The starting design was a helical minibinder of 75 residues, directed at a LytTR family transcriptional regulator from Bacillota. All structures and binding outcomes described here were computed, and none was measured in an assay.

Target sequence: MKLQLLEKKDLVEPEIDIRYSSMTQPLNRIVQYIRQQEYLIQGIFEKKLYQIPLNEVLYFETVDKKTFMYTQHKIFECKKTLSAIEQDLIRSNVVRISKTALLNISCLVCVKPYPNHRLLAELNNEENLIVSRKYIPILRDTIRSGYYE

Starting binder sequence: NAALESAREQYRLKVHRAVKQGFLPEEVYESLKRRGVSAEAFEEVVEAVRGKPKGFSRRMQNLLDELRAVERRLQ

Predicted starting complex, target first:
């Protein structure tokens, strides 16, 4: 692997170019780390607004017409709809798993069969989420590839 | 106060998760939504999950203990 660092003092922001013939798991981890640096999600806790790095987010869920962002220790309210958040995060590892939930697959430990043609997704905080039948193909494709092709 | 309101919302949302996972009937969540979350209301939730997977029951008991502590501090 070759690394080249070029200083250009007139850049507004850093640029990263990655050239590869085929995506590998080590390279994909580097790409995902870079992408997570770009994502801050606004959340409300105790009536205060916070900027939450995406790598701290486990999942989003709609409850009683409000959108919530779940982290290891706190649940934040989001002002955006679940669909708007999905669109903002379309290039990330966040995928829709039901009409009411988005999952950050970076937190996914395993998936198991669940009754009625569904999956049970186990997260690294020991919570379980149900993946509805409609969204299983998308989840499996994302897990299997781990890459954009 | 904002801290108490936030703690109550956090606990209500965790009850909602328990309902969706099949550990509690929906009526428990709807009751908490109508009555508000207090130590007394949440104690009913803890009893309803007694005998569920050990990690889940322990988590619910911890939440109840935290809510009681917050309520005592704020009187």
């Amino acid at each position: 692997m070759k690394l080249q660092l070029l200083e250009k003092k007139d850049l507004v922001e850093p640029e990263i170019d990655i050239r590869y013939s085929s995506m590998t798991q080590p390279l994909n981890r580097i790409v995902q780390y870079i992408r997570q640096q770009e994502y801050l999600i606004q959340g409300i806790f105790e009536k205060k607004l916070y900027q939450i790095p995406l790598n701290e987010v486990l999942y989003f869920e709609t409850v009683d017409k409000k959108t919530f962002m779940y982290t290891q220790h706190k649940i934040f309210e989001c002002k955006k709809t679940l669909s708007a958040i999905e669109q903002d995060l379309i290039r990330s590892n966040v995928v829709r798993i039901s009409k009411t939930a988005l999952l950050n697959i970076s937190c996914l430990v395993c998936v198991k069969p669940y009754p009625n043609h569904r999956l049970l997704a186990e997260l690294n905080n020991e919570e379980n989420l149900i993946v509805s039948r409609k969204y299983i193909p998308i989840l499996r494709d994302t897990i299997r590839s781990g890459y954009y092709e | 106060n904002a801290a108490l309101e936030s703690a109550r919302e956090q606990y209500r949302l965790k009850v909602h998760r328990a309902v969706k996972q099949g550990f509690l009937p929906e009526e428990v969540y709807e009751s908490l939504k109508r009555r508000g979350v207090s130590a007394e209301a949440f104690e009913e939730v803890v009893e309803a999950v007694r005998g569920k997977p050990k990690g889940f029951s322990r988590r619910m008991q911890n939440l109840l203990d935290e809510l009681r502590a917050v309520e005592r501090r704020l009187q």

The binder lay with helix 1 against the target's strands. Its Leu13 nestled among the target's Val63, Phe68 and Ile75, flanked by Gln10 on Phe45 and Ile75 and by His16 on Val63. Polar contacts surrounded this patch: the binder's Arg17 paired with the target's Glu61, and Arg12, joined by Tyr29 and Lys33 from helix 2, engaged the target's Asp64. This design served as the first lead.

## Mutant 1: R12K and Y29F

Both mutations altered partners of the target's Asp64, which formed a salt bridge with Arg12 and a hydrogen bond with Tyr29. With R12K and Y29F in place, predicted binding fell, and the lead was unchanged. No reliable pose emerged. Phenylalanine lacks tyrosine's hydroxyl and lysine offers fewer hydrogen bonds than arginine, so either could have loosened the hold on Asp64.

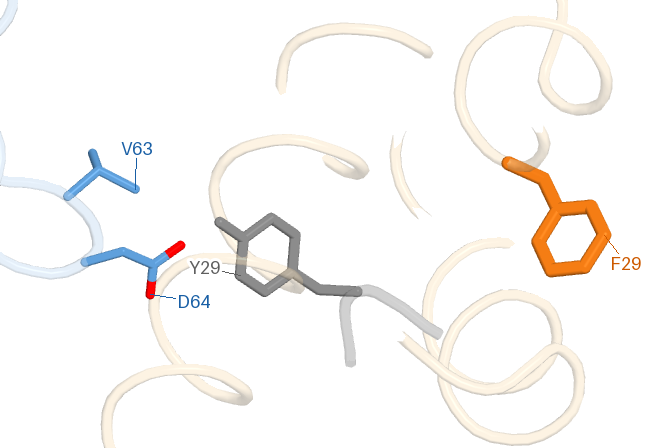
Y29F overlaid on the earlier pose near Val63 and Asp64, with the old side chain gray, the new one orange and target residues blue. Here and below, any dashes link polar atoms that lie close in one sampled model; only those that persist from model to model count as bonds in the text.

## Mutant 2: K14L and S31D

Neither Lys14 in helix 1 nor Ser31 in helix 2 had steady contact with the target. The computed call for K14L with S31D was that binding was up sharply, and this mutant became the current lead.

Leu14 grazed the target's Ile75, while Asp31 stayed clear of the interface. The binder's Glu9 gained contacts with the target's Lys66 and Phe68, although Gln10 and Arg12 lost some of theirs. Leucine may suit the hydrophobic patch's edge better than lysine, but neither mutation was tried alone.

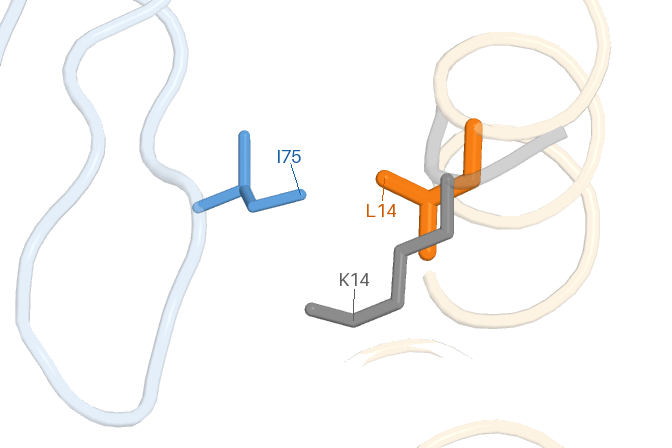
K14L beside the target's Ile75.

## Mutant 3: S57A

Ser57, in helix 4, had no lasting target contact. Carrying S57A, the binder formed a much weaker predicted interaction than the current lead, so serine stayed. Ala57 made no contact either, and the binder's Pro53 lost its packing on the target's Glu127. The contacts hardly explain so large a drop, though the hydroxyl may have supported the local fold.

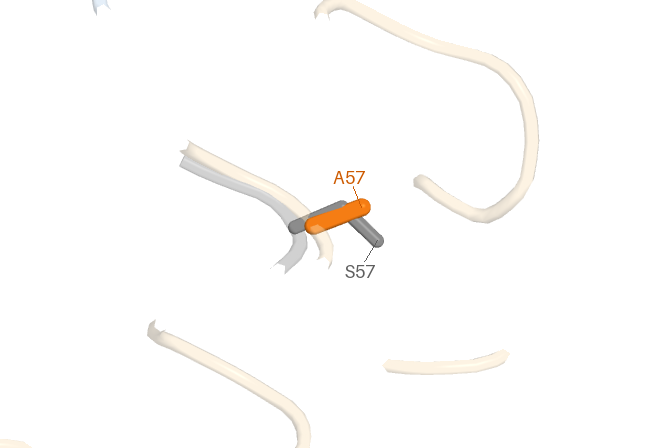
S57A, with no target residue close enough to draw.

## Mutant 4: R17L and R59K

In the current lead, Arg17 hydrogen-bonded to the target's Tyr59 and formed salt bridges with Glu61 and Glu127. The binder's Arg59, in helix 4, also paired with Glu127 and bonded to the target's Thr71 backbone. Together, R17L and R59K appeared highly detrimental to predicted binding and were discarded. The model found no dependable pose. Removing one positive charge and shortening another probably left this acidic surface poorly matched.

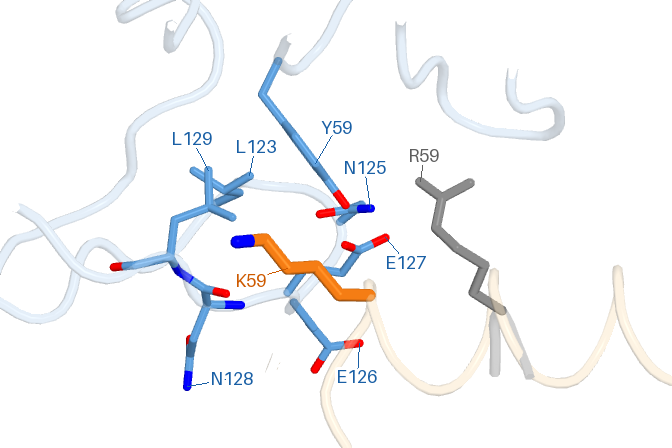
R59K overlaid on the earlier pose, near target residues including Tyr59, Glu126 and Glu127.

## Mutant 5: Q10W

Gln10 rested against the target's Ile75. In the modelled complex, the Q10W mutant bound far less favorably than the current lead and was set aside. It had no well-defined pose, suggesting that the rigid indole was too bulky for a site that accommodated a slim, flexible glutamine.

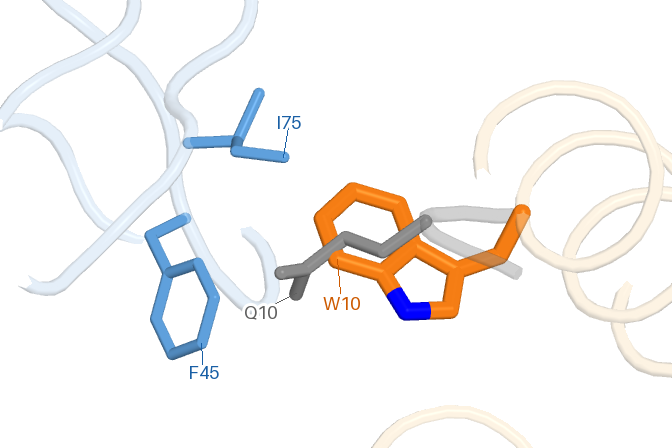
Q10W with the target's Phe45 and Ile75.

## Mutant 6: K54R

Lys54, in helix 4, leaned on the target's Glu126. K54R was predicted to make the binder less sticky toward the target, so lysine remained. Arg54 only brushed Glu126. Elsewhere, the binder's Lys33 gained a salt bridge to the target's Asp64, while Glu5 lost one to Lys47. With charge preserved, the difference may lie in how the broader guanidinium group fitted.

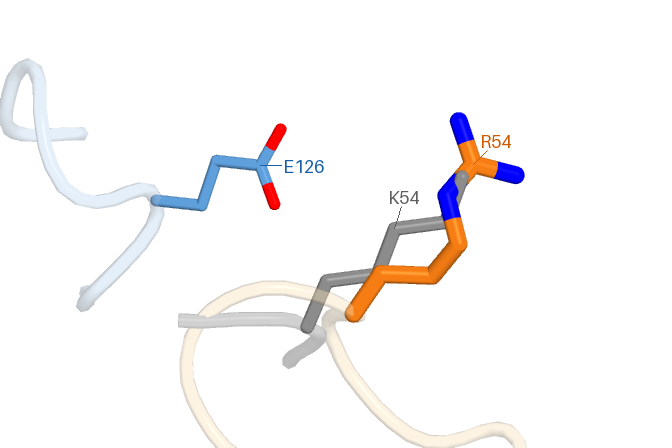
K54R next to the target's Glu126.

## Mutant 7: H16F

His16 sat against the target's Val63. With H16F in place, computed binding fell steeply, and the mutation was dropped. Phe16 still touched Val63, and helix 2 even gained contacts with the target's Asp64, so the contacts do not account for the loss. Histidine's smaller, polar ring may be better suited to a position near acidic residues.

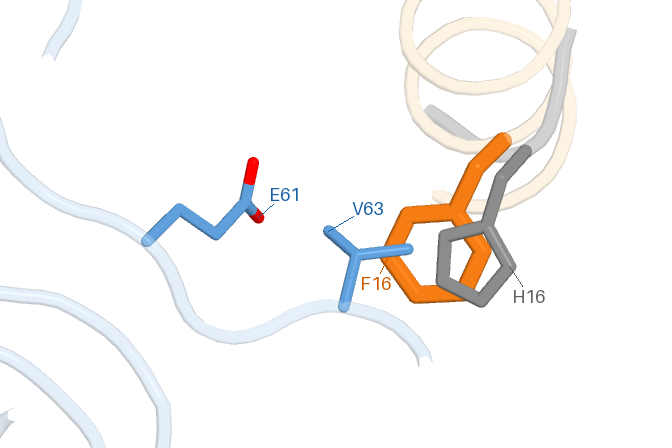
H16F near the target's Glu61 and Val63.

## Mutant 8: K20F and F56Y

Lys20 formed a salt bridge with the target's Glu61 and a hydrogen bond with Thr100, while Phe56 skimmed the target's Glu126 and Glu127. For K20F with F56Y, the prediction was that binding was down heavily, and neither was kept. The pose became uncertain. Phenylalanine can make neither of lysine's polar bonds, a plausible cause, although the added hydroxyl at position 56 may also have mattered.

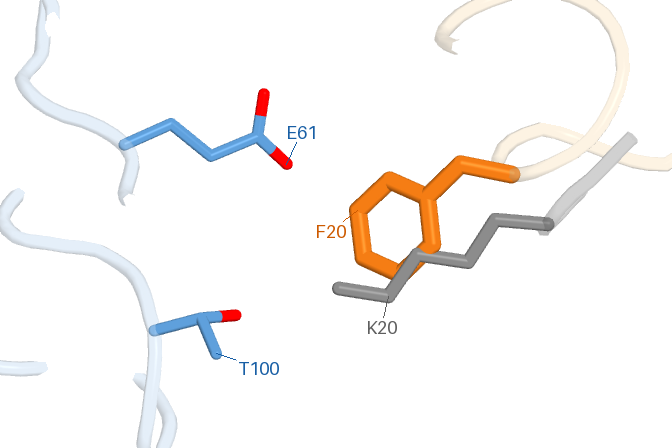
K20F overlaid on the earlier pose beside the target's Glu61 and Thr100.

## Mutant 9: Q10M and R59G

Gln10 touched the target's Ile75, and Arg59 linked helix 4 to the target's Thr71 and Glu127. Carrying Q10M and R59G, the binder was expected to interact far more weakly than the current lead, which stood. The pose shifted, Met10 found no steady partner, and Gly59 made only a backbone hydrogen bond to the target's Asn125. Two anchoring side chains had gone at once, and either loss could have let the binder slide.

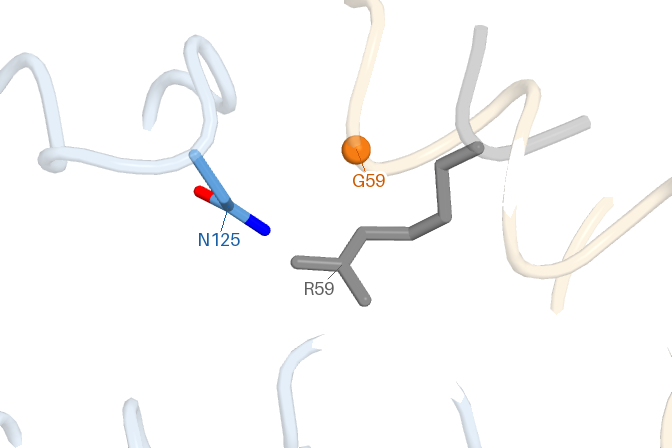
R59G near the target's Asn125, with the old binder overlaid on the new pose.

## Mutant 10: S6N and Q21E

Ser6 lay against the target's Glu46, and Gln21 hydrogen-bonded to the target's Asn128 backbone. S6N with Q21E appeared detrimental to modelled binding, and the pair was not adopted. Asn6 added contact with the target's Phe45 and a bond to the Glu46 backbone, but Glu21 lost the Asn128 bond and only grazed Tyr114 and Ile130. Glutamate lacks glutamine's hydrogen-bond donor and brings negative charge to an acidic face, which may have outweighed any gain.

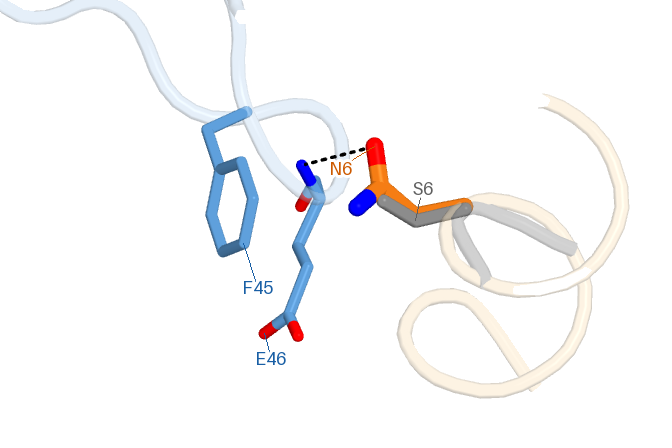
S6N against the target's Phe45 and Glu46.

## Mutant 11: D31S and R50K

Neither Asp31 nor the loop residue Arg50 touched the target consistently. In the computed complex, the mutant with D31S and R50K bound much less favorably than the current lead, so both residues stayed. No convincing pose was found, and direct contacts offer no explanation. Restoring the original serine may have undone part of the earlier gain, but R50K could equally have been responsible.

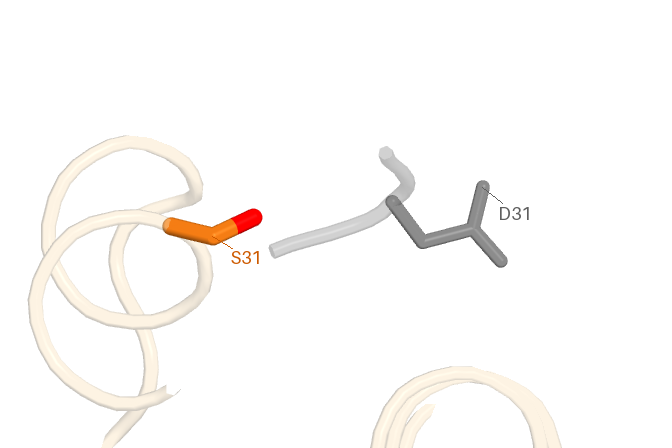
D31S overlaid on the earlier pose, with no target residue near enough to show.

## Mutant 12: E5R and F56M

Glu5 formed a salt bridge with the target's Lys47, and Phe56 lightly touched Glu126 and Glu127. E5R and F56M rendered the binder much less sticky in the prediction and were rejected. The binder had no clear placement. Arginine facing Lys47 would turn attraction into repulsion, and losing the ring at position 56 may also have unsettled helix 4.

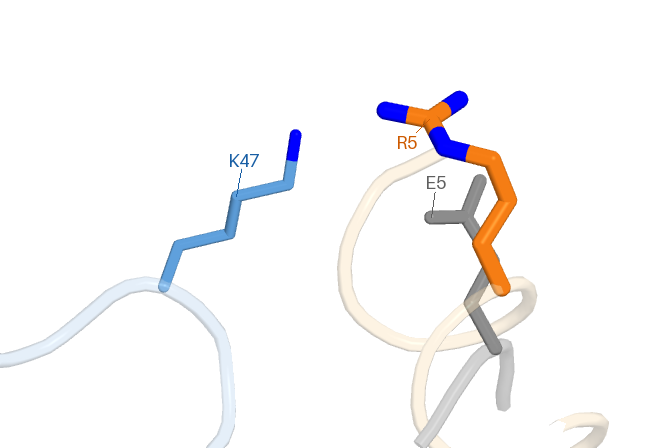
E5R near the target's Lys47.

## Mutant 13: Y11A

Tyr11 belonged to helix 1 but had no steady target contact. With Y11A in place, predicted binding rose, and this mutant became the current lead. Ala11 made no contact either, so the benefit was presumably indirect. Alanine favors helices and may have steadied the one carrying most of the interface.

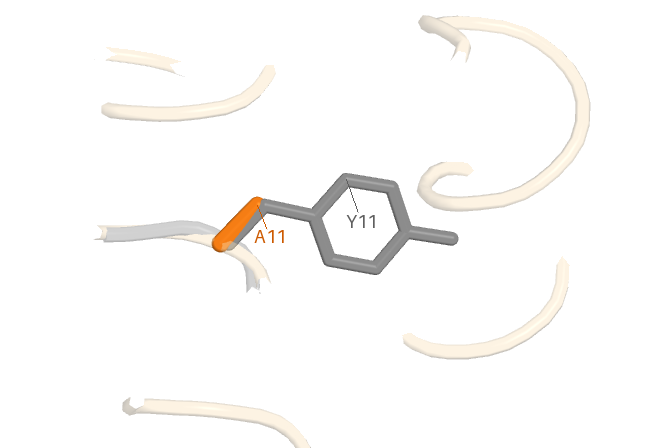
Y11A, with no target residue within drawing range.

## Mutant 14: M60L

Met60, in helix 4, made no regular contact with the target. The computed call for M60L was that binding was essentially flat, and the current lead kept methionine. Leu60 also stayed off the target, while the binder's Lys54 lost its packing on the target's Glu126. Exchanging similarly sized hydrophobic residues here was apparently tolerated.

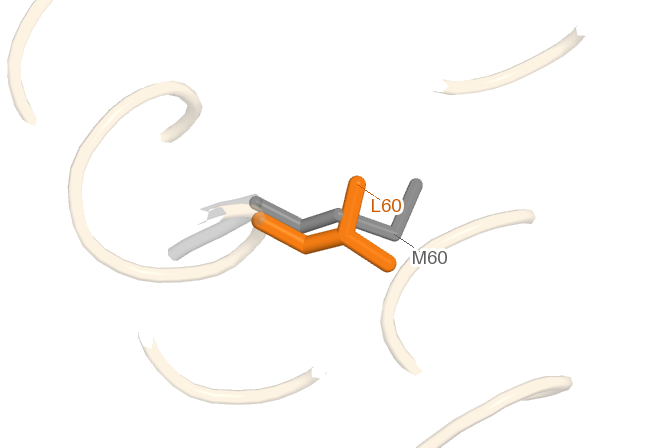
M60L, with no target residue close enough to appear.

## Mutant 15: P53S and M60L

Pro53, in the loop before helix 4, rested on the target's Glu127 and Asn128, whereas Met60 had no steady partner. Carrying P53S and M60L, the binder formed a stronger predicted interaction than the current lead and replaced it, bringing both mutations forward.

Ser53 only brushed the target's Glu126, Glu127 and Asn128. However, the binder's Gln10 regained a hydrogen bond to the Ile75 backbone and Gln21 reached Ile130, while Ala2 and Glu9 each lost a contact. Since M60L alone had been neutral, P53S probably drove the gain, perhaps by relaxing the loop, though it may have needed Leu60.

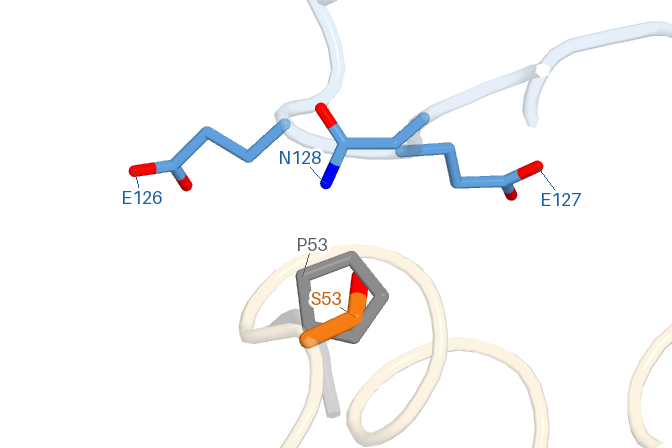
P53S beside the target's Glu126, Glu127 and Asn128.

## Mutant 16: E5D and L13Y

Glu5 paired with the target's Lys47, and Leu13 filled the space among Val63, Phe68 and Ile75. E5D with L13Y appeared severely detrimental to computed binding, and neither was retained. Asp5 lost the salt bridge, and Tyr13 kept Val63 and Phe68 but lost Ile75. Aspartate was probably too short and tyrosine the wrong shape, although their effects could not be separated.

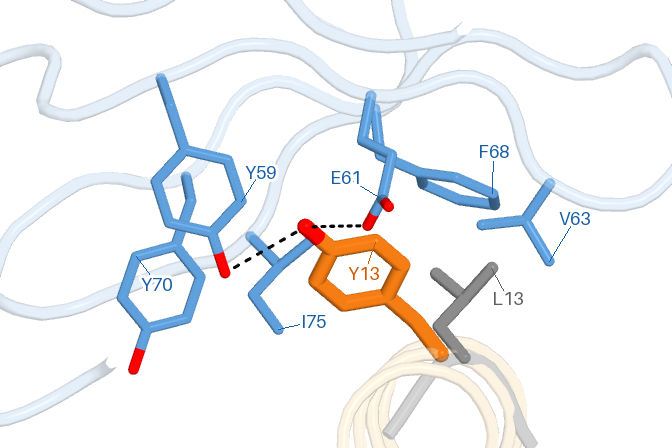
L13Y among target residues including Val63, Phe68 and Ile75.

## Mutant 17: Y29H

Tyr29 hydrogen-bonded to the target's Asp64. In the modelled complex, the Y29H mutant bound less favorably than the current lead, which kept tyrosine. His29 had no steady contact, and the binder's Arg12 also let go of Asp64. Lys20 gained polar bonds, but Gln10 and Leu13 lost contacts with the target's Ile75. Histidine likely could not reach as far as the tyrosine hydroxyl, a group also missing in Y29F.

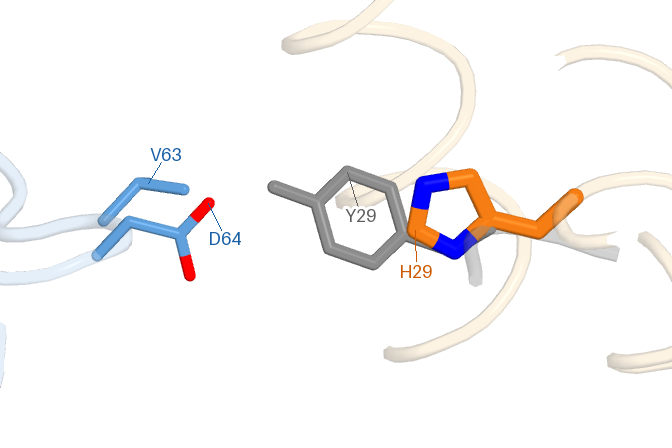
Y29H near the target's Val63 and Asp64.

## Mutant 18: L13F

Leu13 contacted the target's Val63, Phe68 and Ile75. L13F was predicted to leave the binder far less sticky, so leucine stayed. Phe13 touched Glu61 in place of Ile75, and new polar bonds from the binder's Glu9 and Arg17 did not compensate. Both aromatic replacements had lost Ile75, suggesting that this site fits a branched aliphatic chain better than a flat ring.

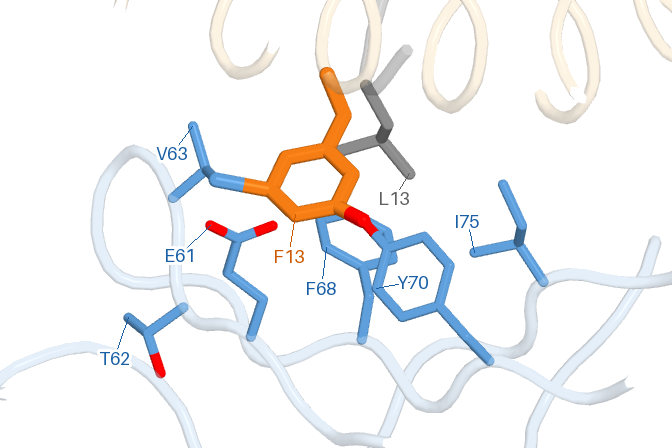
L13F with target residues including Glu61, Val63, Phe68 and Ile75.

## Mutant 19: E5A and R17I

Glu5 formed a salt bridge with the target's Lys47, while Arg17 paired with Glu61 and lay against Tyr70. With E5A and R17I in place, predicted binding fell, and the current lead was retained. Ile17 still touched Tyr70, but both salt bridges disappeared. The binder's Lys20 picked up Glu61, which may have softened the loss without replacing the two charge pairs.

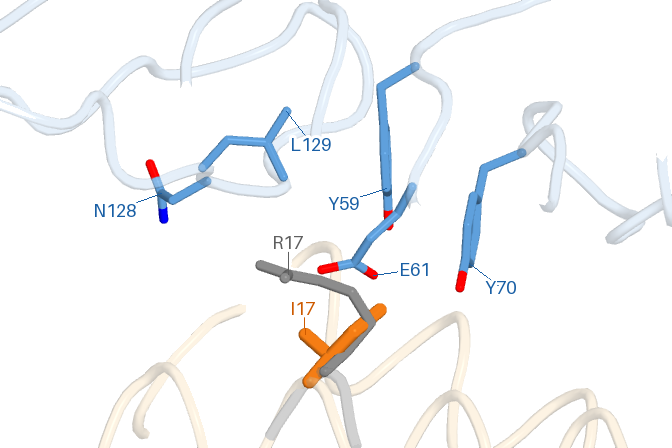
R17I near target residues including Glu61 and Tyr70.

## What the predictions favored

The best design overall was mutant 15, carrying Y11A, K14L, S31D, P53S and M60L. Its modelled interface was well defined, and its predicted binding was far stronger than that of the starting design.

Final binder sequence: NAALESAREQARLLVHRAVKQGFLPEEVYEDLKRRGVSAEAFEEVVEAVRGKSKGFSRRLQNLLDELRAVERRLQ

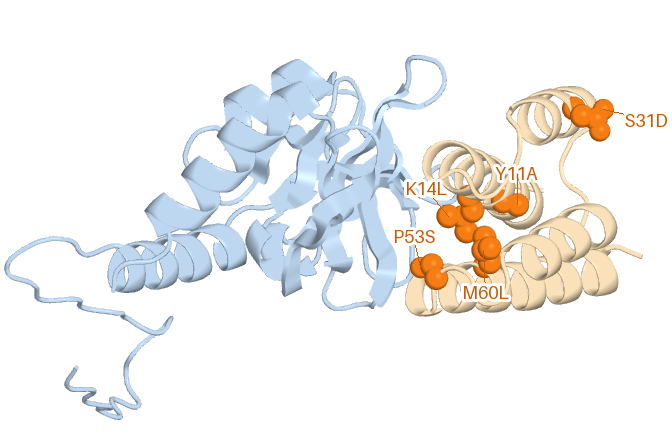
The whole final complex, with the target pale blue, the binder pale orange and the side chains that differ from the start as orange spheres.

The predictions favored a compact hydrophobic center on helix 1: Leu13 among the target's Val63, Phe68 and Ile75, with Gln10 and Leu14 on Ile75 and His16 on Val63. Tryptophan at position 10 and phenylalanine at 13 or 16 each sharply weakened predicted binding.

Around that center, the favored side chains were long, polar and matched in charge. The binder's Arg12, Tyr29 and Lys33 held the target's Asp64, Arg17 met Glu61, and Gln21 bonded to the Asn128 backbone. On helix 4, Lys54 and Arg58 paired with the target's Glu126, and Arg59 with Glu127. The target's Lys47 took an acidic partner, Glu5, whereas the binder's Glu66 remained near the like-charged Glu46, an untested mismatch.

Gains came from mutations at or beyond the interface's edge, though such positions were not all free to change, as Ser57 showed. The predictions favored exploring that periphery while keeping the established polar partners at full length, preserving their charges and avoiding larger rings in the center.